# Shaping a nanobody against ribosomal protein uL11

The target is uL11, a protein of the large ribosomal subunit, here from placental mammals. The site lies on its C-terminal helices and neighbouring loops, where hydrophobic and charged side chains sit close together.

Target sequence: MPPKFDPNEIKVVYLRCTGGEVGAMSALAPKIGPLGLSPKKVGDDIAKGTGDWKGLRITVKLTIQNRQAQIEVVPSASALIVKTLKEPPRDGKKQKKNIKHSGNITFDEIVSIARQMRHRSLARELSGTIKEILGTAQSVGCNVDGRHPHDIIDDINSVAVECLAS

Starting nanobody: EVQLVESGGGLVQAGGFLRLSCELRGSISGFGAMAWFRQAPGKEREFVAGMIPTPVSIEFVKGRFTISRDNAKSTVYLQMSSLKPEDTAIYFCARITTTRRGGSRERKDYWGRGTQVTVSS

Co-folded model of the target and the binder:
């Protein structure tokens, strides 16, 4: 007879949540209660572990072993971009009352996001992943180095065309 | 306006090495698509290597030329090694820029004056 509990068994559960918030127990309990975890404790741990993502819809990965859960945020590209935008200057100077239609991040930040997302990208090269992140920035309405993301994509493609034509 | 200033060219023997520099000056900053082109006497200008943002280069120079960038100095480099007489040319730095105008794409490139590289036998 197999034991009714294998303490070395690792189980992985993915949950959608809003960062910094305790989710509804009606959504959380069915997924983790049968695994021997307290929905209240896990919900509290998720809220604590996602504070940097306050207000953003994100996915958390729970790695469960020995009735303990490790929590990891698995952010989308859009969530990473929006989080980067939320790091801009403080609101105390009143310039934000005339907020423009889009935020701005640097191209270096785009590259950093692309590196974080590389293993989840279908692109064969980092430059392809970078273009994917630029496309996401365009969808979010975010500029990159003060330029529209599609202009930067066009620049990248122009260099690639020059290389092939040689 | 954008200004590109190349330096580092000169006379070198085959098998030698040179490092070309291209300083980007003016009111422009941030990411730009940067490239090196070359033009030998009597030939058309050809692409050598570019930065998107990873390096790409033509097959003839792969393993010998490396393009790199120092954003703090607004400078792009072309590290050239194992030089061959066939590499003799004027080397131009370029910033490749595409803009949208009336719904169509228009490419506007900025060029430096070039720097001469001469590789003797």

The structures and binding effects described here are a computer model's best guesses, and none has been measured. Numbering runs sequentially along each chain and follows no antibody scheme. Every mutation is in the nanobody, or binder, whose binding loops are CDR1, CDR2 and CDR3. Each variant is compared with the parent sequence, meaning the best design so far.

## The acidic helix and the hydrophobic patch

Suppose isoleucine 96 to glutamate and arginine 100 to serine are introduced into CDR3. Ile96 grazes target Asp155, Ser158, Val159 and Glu162, while Arg100 hydrogen-bonds to target His150 and forms a salt bridge with Asp154. What happens to binding?

It would probably weaken greatly, and the model cannot place the variant reliably. Adding a negative charge and removing a positive one plausibly suits this acidic helix poorly, though the separate effects are unknown.

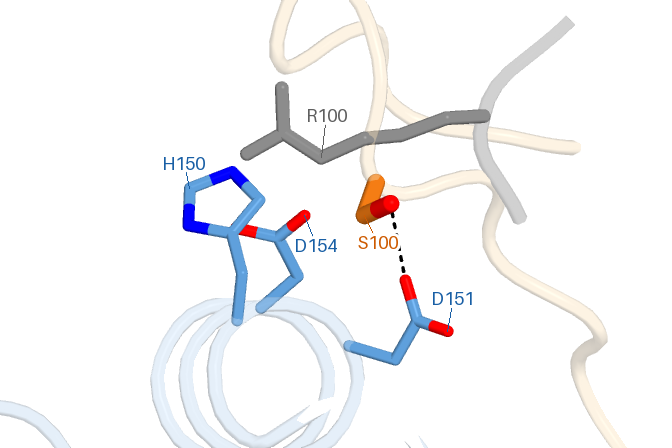
Arginine 100 to serine beside target His150, Asp151 and Asp154, with the old side chain gray, the new one orange and target residues blue. Only one of the repeated predictions is pictured each time, with dashes for its possible hydrogen bonds; the text counts only contacts that most of the models share.

Do phenylalanine 31 to valine, isoleucine 96 to methionine and arginine 105 to lysine weaken or strengthen the grip? In CDR1, Phe31 rests against target Phe107, Ile152 and Ile156, its backbone bonded to Asp145. Ile96 skims the acidic helix, and CDR3's Arg105 pairs with target Asp154.

Neither: the predicted grip is essentially unchanged. Val31 keeps target Phe107 and moves its backbone bond to Arg147, Met96 meets target Val159, and Lys105 preserves the salt bridge. Binder Arg100 also pairs with target Asp151. Each replacement keeps the old chemical character, which may explain the tolerance.

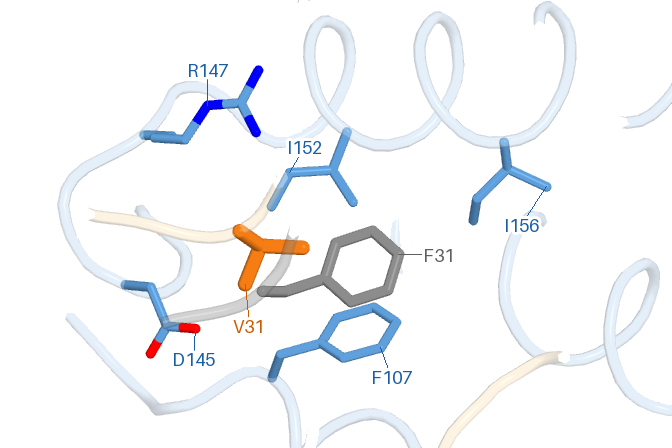
Phenylalanine 31 to valine, with target Phe107, Asp145, Arg147, Ile152 and Ile156.

Would phenylalanine 31 to isoleucine, isoleucine 52 to arginine and serine 57 to glycine tighten or loosen the grip? Phe31 covers the hydrophobic patch around target Phe107. In CDR2, Ile52 lies against target Ile156 and Val159, and Ser57 brushes Cys163.

The model expects them to loosen it, and offers no dependable structure. A charge pressed against hydrophobic side chains makes Arg52 a reasonable suspect, but it does not act alone.

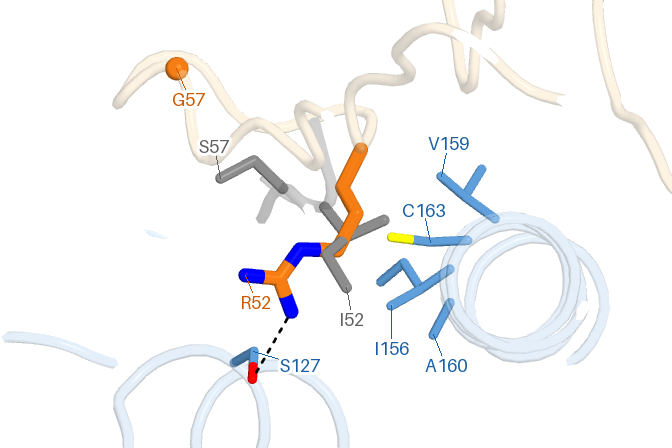
Isoleucine 52 to arginine and serine 57 to glycine, near target Ile156, Val159 and Cys163.

Would glycine 30 to tyrosine, threonine 54 to leucine and arginine 107 to tyrosine compromise the hold? Gly30 in CDR1 grazes target Asp145, Thr54 in CDR2 leans on target Leu126, and Arg107 in CDR3 forms a salt bridge with target Glu162.

Yes, they likely would, and the binder's placement becomes uncertain. Tyrosine cannot replace arginine's charge, although the added bulk at the other positions could also matter.

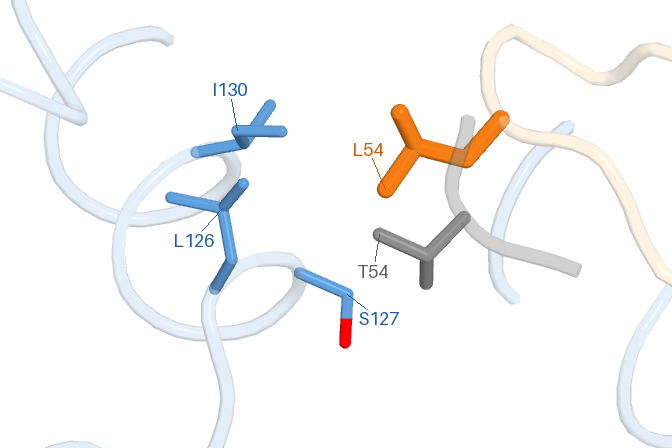
Threonine 54 to leucine, with target Leu126, Ser127 and Ile130.

Suppose arginine 100 to glutamine is made alone, at the residue that engages target His150 and Asp154. What happens to binding?

Probably little changes. Gln100 only skims target Asp151, while binder Arg105 settles against target His150. That neighbour may compensate, and the charge at position 100 appears dispensable. Suspicion for the earlier loss therefore leans toward Glu96, though serine need not behave like glutamine.

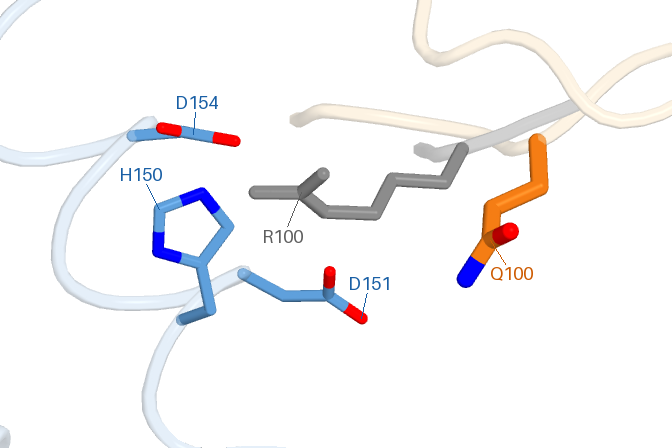
Arginine 100 to glutamine, with target His150, Asp151 and Asp154.

Do phenylalanine 31 to isoleucine and isoleucine 52 to lysine weaken or strengthen the grip? Both original residues touch target Ile156, with Phe31 also reaching Phe107 and Ile52 reaching Val159.

They are predicted to weaken it sharply, leaving no trustworthy complex. A positive charge on this hydrophobic surface is again a plausible cause, but Ile31 accompanies both Arg52 and Lys52 and cannot be cleared.

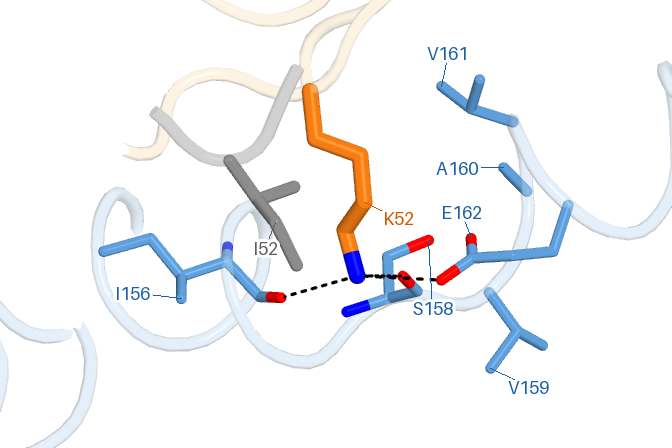
Isoleucine 52 to lysine, near target Ile156, Val159 and Glu162.

## Along the helix from Asp154 to Cys163

Would alanine 33 to valine and valine 56 to phenylalanine tighten or loosen the grip? Ala33 in CDR1 sits against target Asp155, and Val56 in CDR2 against target Cys163.

Neither, most likely, although the binder shifts. Val33 meets target Val159, and Phe56 spreads over target Ala160, Cys163 and Leu164. In the binder's framework, Phe47 gains target Leu164 but loses Val159 and Glu162, and Phe37 loses Glu162 too. The larger side chains seem to trade one set of contacts for another.

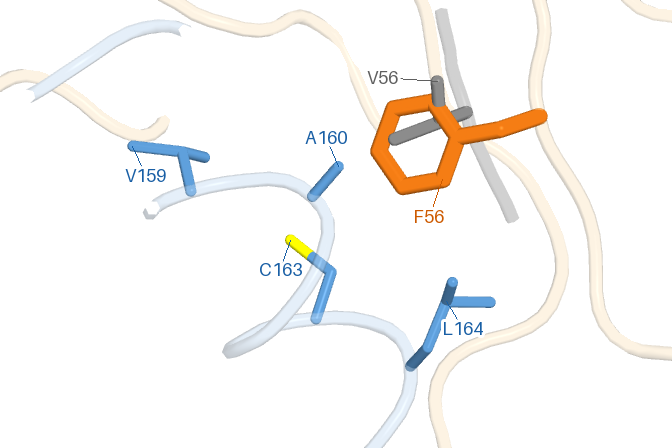
Valine 56 to phenylalanine, with target Val159, Ala160, Cys163 and Leu164.

Would glycine 50 to leucine, isoleucine 58 to asparagine and arginine 105 to asparagine compromise the hold? In CDR2, Gly50 lightly touches target Val159 and Ile58 brushes target Cys163 and Ser166. Arg105 pairs with target Asp154.

Yes, a weaker hold is predicted, with no clear binding arrangement. Leucine may crowd a space that glycine leaves open, but the mutations cannot be judged separately here.

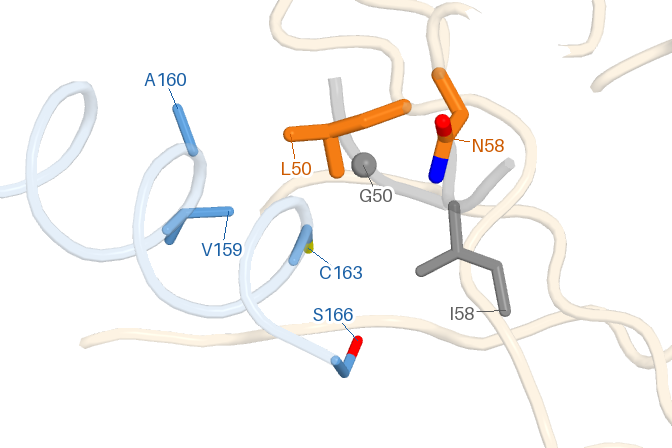
Glycine 50 to leucine and isoleucine 58 to asparagine, near target Val159, Cys163 and Ser166.

Suppose arginine 105 to tyrosine is the only mutation, replacing a side chain that lies along target Asp154 and pairs with its charge. What happens to binding?

It would probably weaken, and the model settles on no convincing complex. The salt bridge is necessarily lost, but a rigid ring may also fit poorly here, so charge need not be the explanation.

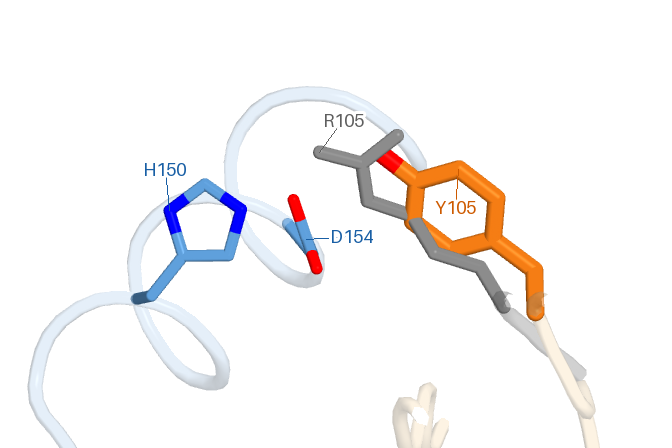
Arginine 105 to tyrosine, with target His150 and Asp154.

Do glycine 50 to lysine and isoleucine 52 to leucine weaken or strengthen the grip? Gly50 just reaches target Val159, while Ile52 nestles against Val159 and Ile156.

The prediction is that they weaken it, and the docking is unreliable. Leucine preserves hydrophobic character, so the likelier problem is a long, charged lysine where there was no side chain.

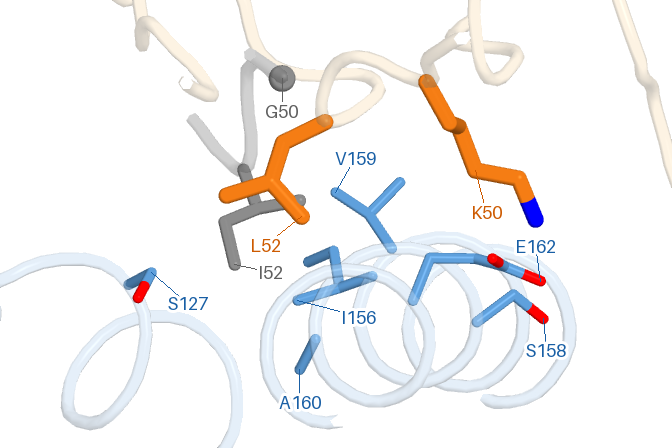
Isoleucine 52 to leucine and glycine 50 to lysine, near target Ile156, Val159 and Glu162.

Would arginine 107 to tyrosine, on its own, tighten or loosen the grip? The binder's Arg107 rests on target Glu162 and forms a salt bridge with it.

It is expected to loosen the grip greatly, with no credible structure remaining. This time the effect belongs to one mutation, suggesting that the target glutamate needs a flexible, positive partner that a neutral ring cannot imitate.

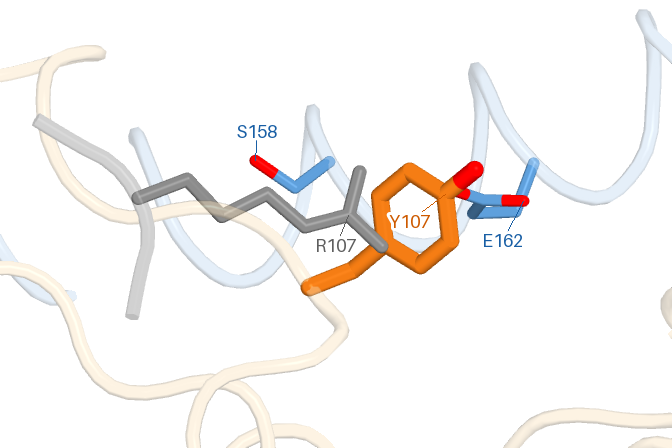
Arginine 107 to tyrosine, overlaid on the parent's pose, with target Ser158 and Glu162.

Would glycine 50 to glutamate and isoleucine 52 to asparagine compromise the hold? Both original residues face target Val159, and Ile52 also touches Ile156.

Yes, severely, according to the model, which finds no secure placement. Charged and polar groups are probably costly to bury against these hydrophobic residues, and Glu50 may also be too large.

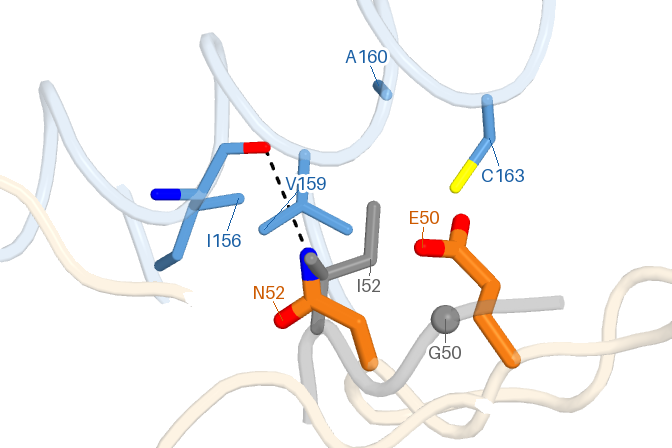
Isoleucine 52 to asparagine and glycine 50 to glutamate, near target Ile156, Val159 and Cys163.

Suppose serine 57 to tyrosine is introduced into CDR2, where the serine only brushes target Cys163. What happens to binding?

It would likely improve, and Tyr57 is carried into the new parent sequence. The tyrosine makes the same faint contact with target Cys163, so the contacts do not explain the gain.

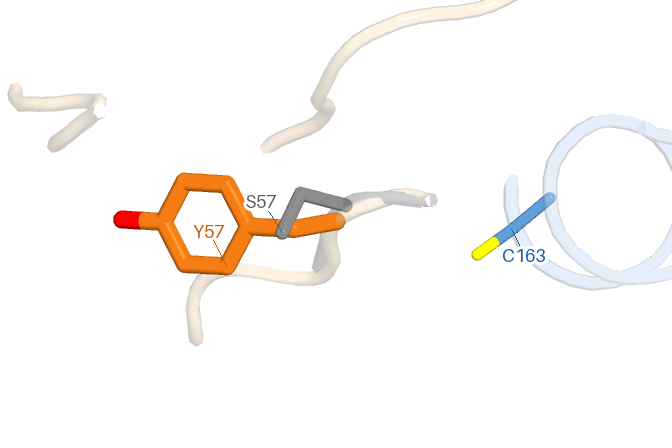
Serine 57 to tyrosine, beside target Cys163.

## From Asp154 to the Asp145 loop and Phe107

Does arginine 105 to asparagine, alone, weaken or strengthen the grip? Arg105 still lies against target Asp154 in a salt bridge.

Neither: the computed grip stays about the same. Asn105 hydrogen-bonds to target Asp154, and binder Arg100 gains a salt bridge with target Asp151. A compact polar residue apparently suffices in this parent, which suggests that tyrosine's difficulty was more than lost charge.

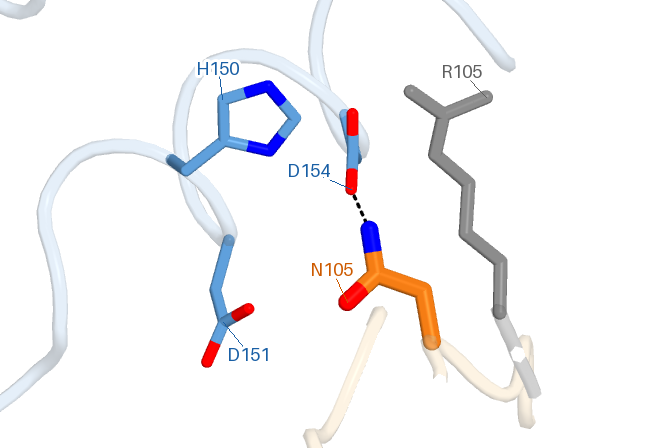
Arginine 105 to asparagine, with target His150, Asp151 and Asp154.

Would serine 29 to phenylalanine and glycine 30 to asparagine tighten or loosen the grip? In CDR1, Ser29 has no lasting contact with the target, and Gly30 grazes target Asp145.

Probably neither. Phe29 finds no steady partner, and Asn30 skims target Asp145 as before. In CDR3, Thr98 and Arg100 gain contact with target Asp151, while Arg105 bonds to target His150 and stops lying against Asp154. These rearrangements appear to bring no net benefit.

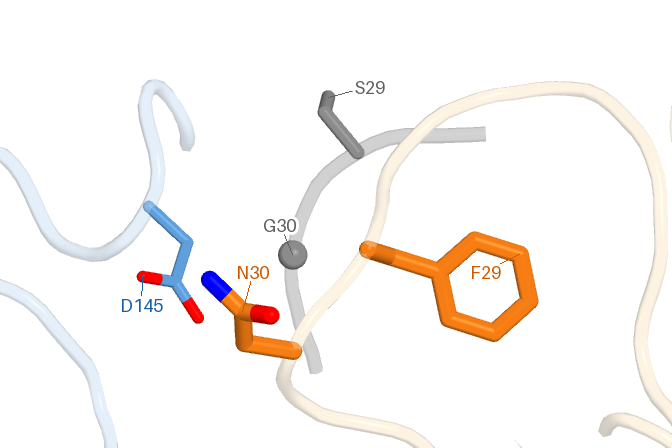
Glycine 30 to asparagine and serine 29 to phenylalanine, with the parent overlaid on the new pose near target Asp145.

Would phenylalanine 31 to aspartate, isoleucine 52 to leucine and proline 53 to valine compromise the hold? Phe31 touches target Phe107, Ile152 and Ile156, with backbone bonds to Asp145 and Arg147. Ile52 meets target Ile156 and Val159, and CDR2's Pro53 meets target Phe107 and Ile130.

That is unlikely; the hold would probably tighten, and all three mutations enter the parent sequence. Leu52 now touches target Phe107 and Ile156, and Val53 adds target Val111 to the proline's partners. Asp31 gives up the ring's contacts and sits near the like charge of target Asp145. Binder Thr97 gains a hydrogen bond to target Arg147, and Arg100 reaches target His148. Fuller coverage of the hydrophobic patch by CDR2 may outweigh the losses, but no single mutation can take the credit.

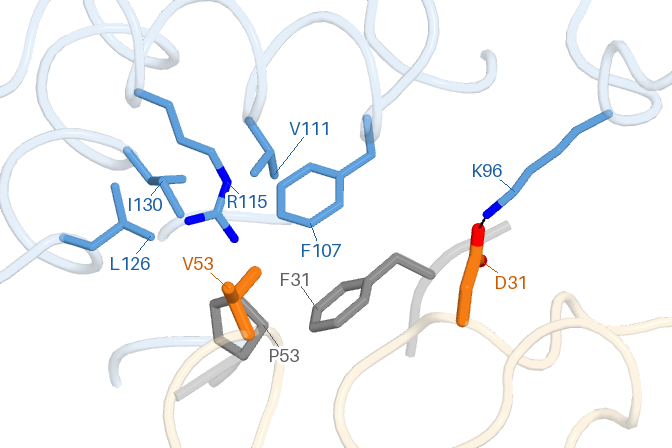
Phenylalanine 31 to aspartate and proline 53 to valine, with the parent overlaid on the new pose near target Phe107, Val111 and Ile130.

Suppose alanine 33 to tyrosine and threonine 98 to lysine are introduced. Ala33 lightly touches target Asp155 and Val159. Thr98 in CDR3 sits against target Asp151 and Asp154, and hydrogen-bonds to Asp155 through both backbone and side chain. What happens to binding?

It would probably weaken drastically, and no reliable complex emerges. Lysine might seem suited to the aspartates, but it sacrifices threonine's short hydroxyl bond. Tyrosine may also overfill a position that earlier tolerated valine.

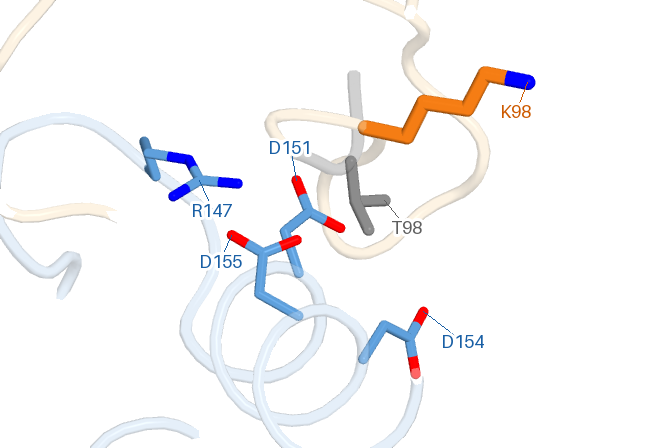
Threonine 98 to lysine, overlaid on the parent's pose, with target Arg147, Asp151, Asp154 and Asp155.

Do serine 29 to phenylalanine and glycine 32 to serine weaken or strengthen the grip? Neither of these CDR1 residues touches the target consistently.

They are predicted to strengthen it, and both are kept. The new side chains also lack steady contacts, but Asp31 between them now rests against target Phe107 and Asp145 and makes a backbone bond to Arg147. The pair may reshape the loop. Phe29 brought no gain alongside Asn30, which hints at a role for Ser32 without isolating it.

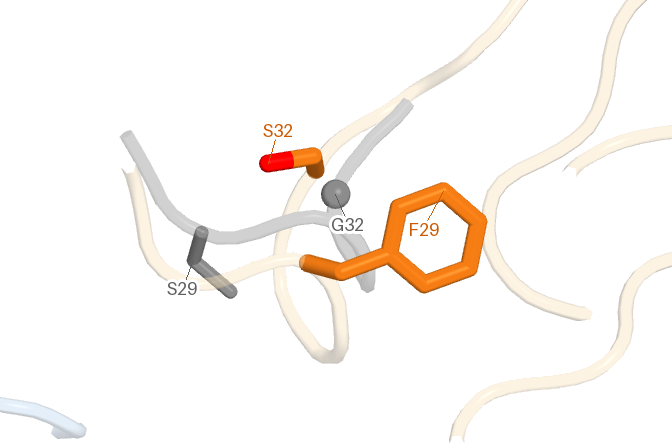
Serine 29 to phenylalanine and glycine 32 to serine, with no target residue close enough to be drawn.

## The assembled interface

This last variant is the best design overall, carrying Phe29, Asp31, Ser32, Leu52, Val53 and Tyr57. Its predicted binding is far better than the starting nanobody's, although the modelled interface is only moderately certain.

Final sequence: EVQLVESGGGLVQAGGFLRLSCELRGSIFGDSAMAWFRQAPGKEREFVAGMLVTPVYIEFVKGRFTISRDNAKSTVYLQMSSLKPEDTAIYFCARITTTRRGGSRERKDYWGRGTQVTVSS

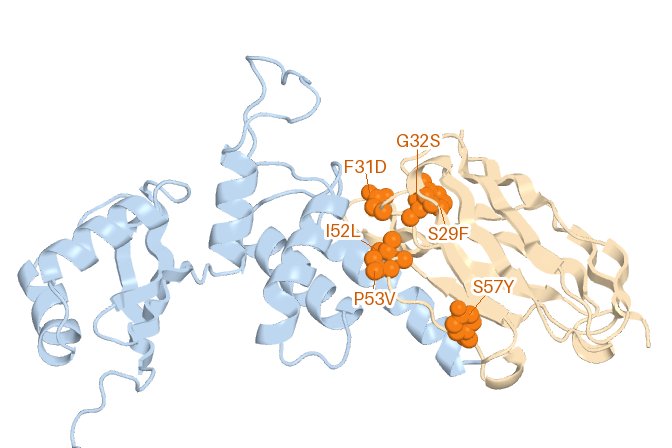
The final complex, with the target pale blue, the binder pale orange and side chains that differ from the start as orange spheres.

The predictions favor aliphatic side chains at binder positions 52 and 53, covering target Phe107, Ile130 and Ile156. Further along, binder Phe37, Phe47 and Val56 enclose the stretch from target Val159 to Cys163. Position 31 needs no aromatic ring: in the final model, its aspartate forms a salt bridge with target Arg147, which binder Thr97 also contacts. Tyr57 and the Phe29–Ser32 pair are favored despite having little or no direct contact.

Along the acidic helix, the predictions favor keeping binder Arg107 opposite target Glu162 and Thr98 bonded to target Asp155. Binder Arg100 and Arg105 pair with target Asp151 and Asp154, though glutamine at 100 and asparagine at 105 are each tolerated.

The clearest thing to avoid is tyrosine at binder position 107 or 105. With less certainty, because these mutations come in combinations, the predictions also disfavor replacing Gly50 with anything bulky, putting charged or polar residues at 52, placing glutamate at 96, and combining tyrosine at 33 with lysine at 98.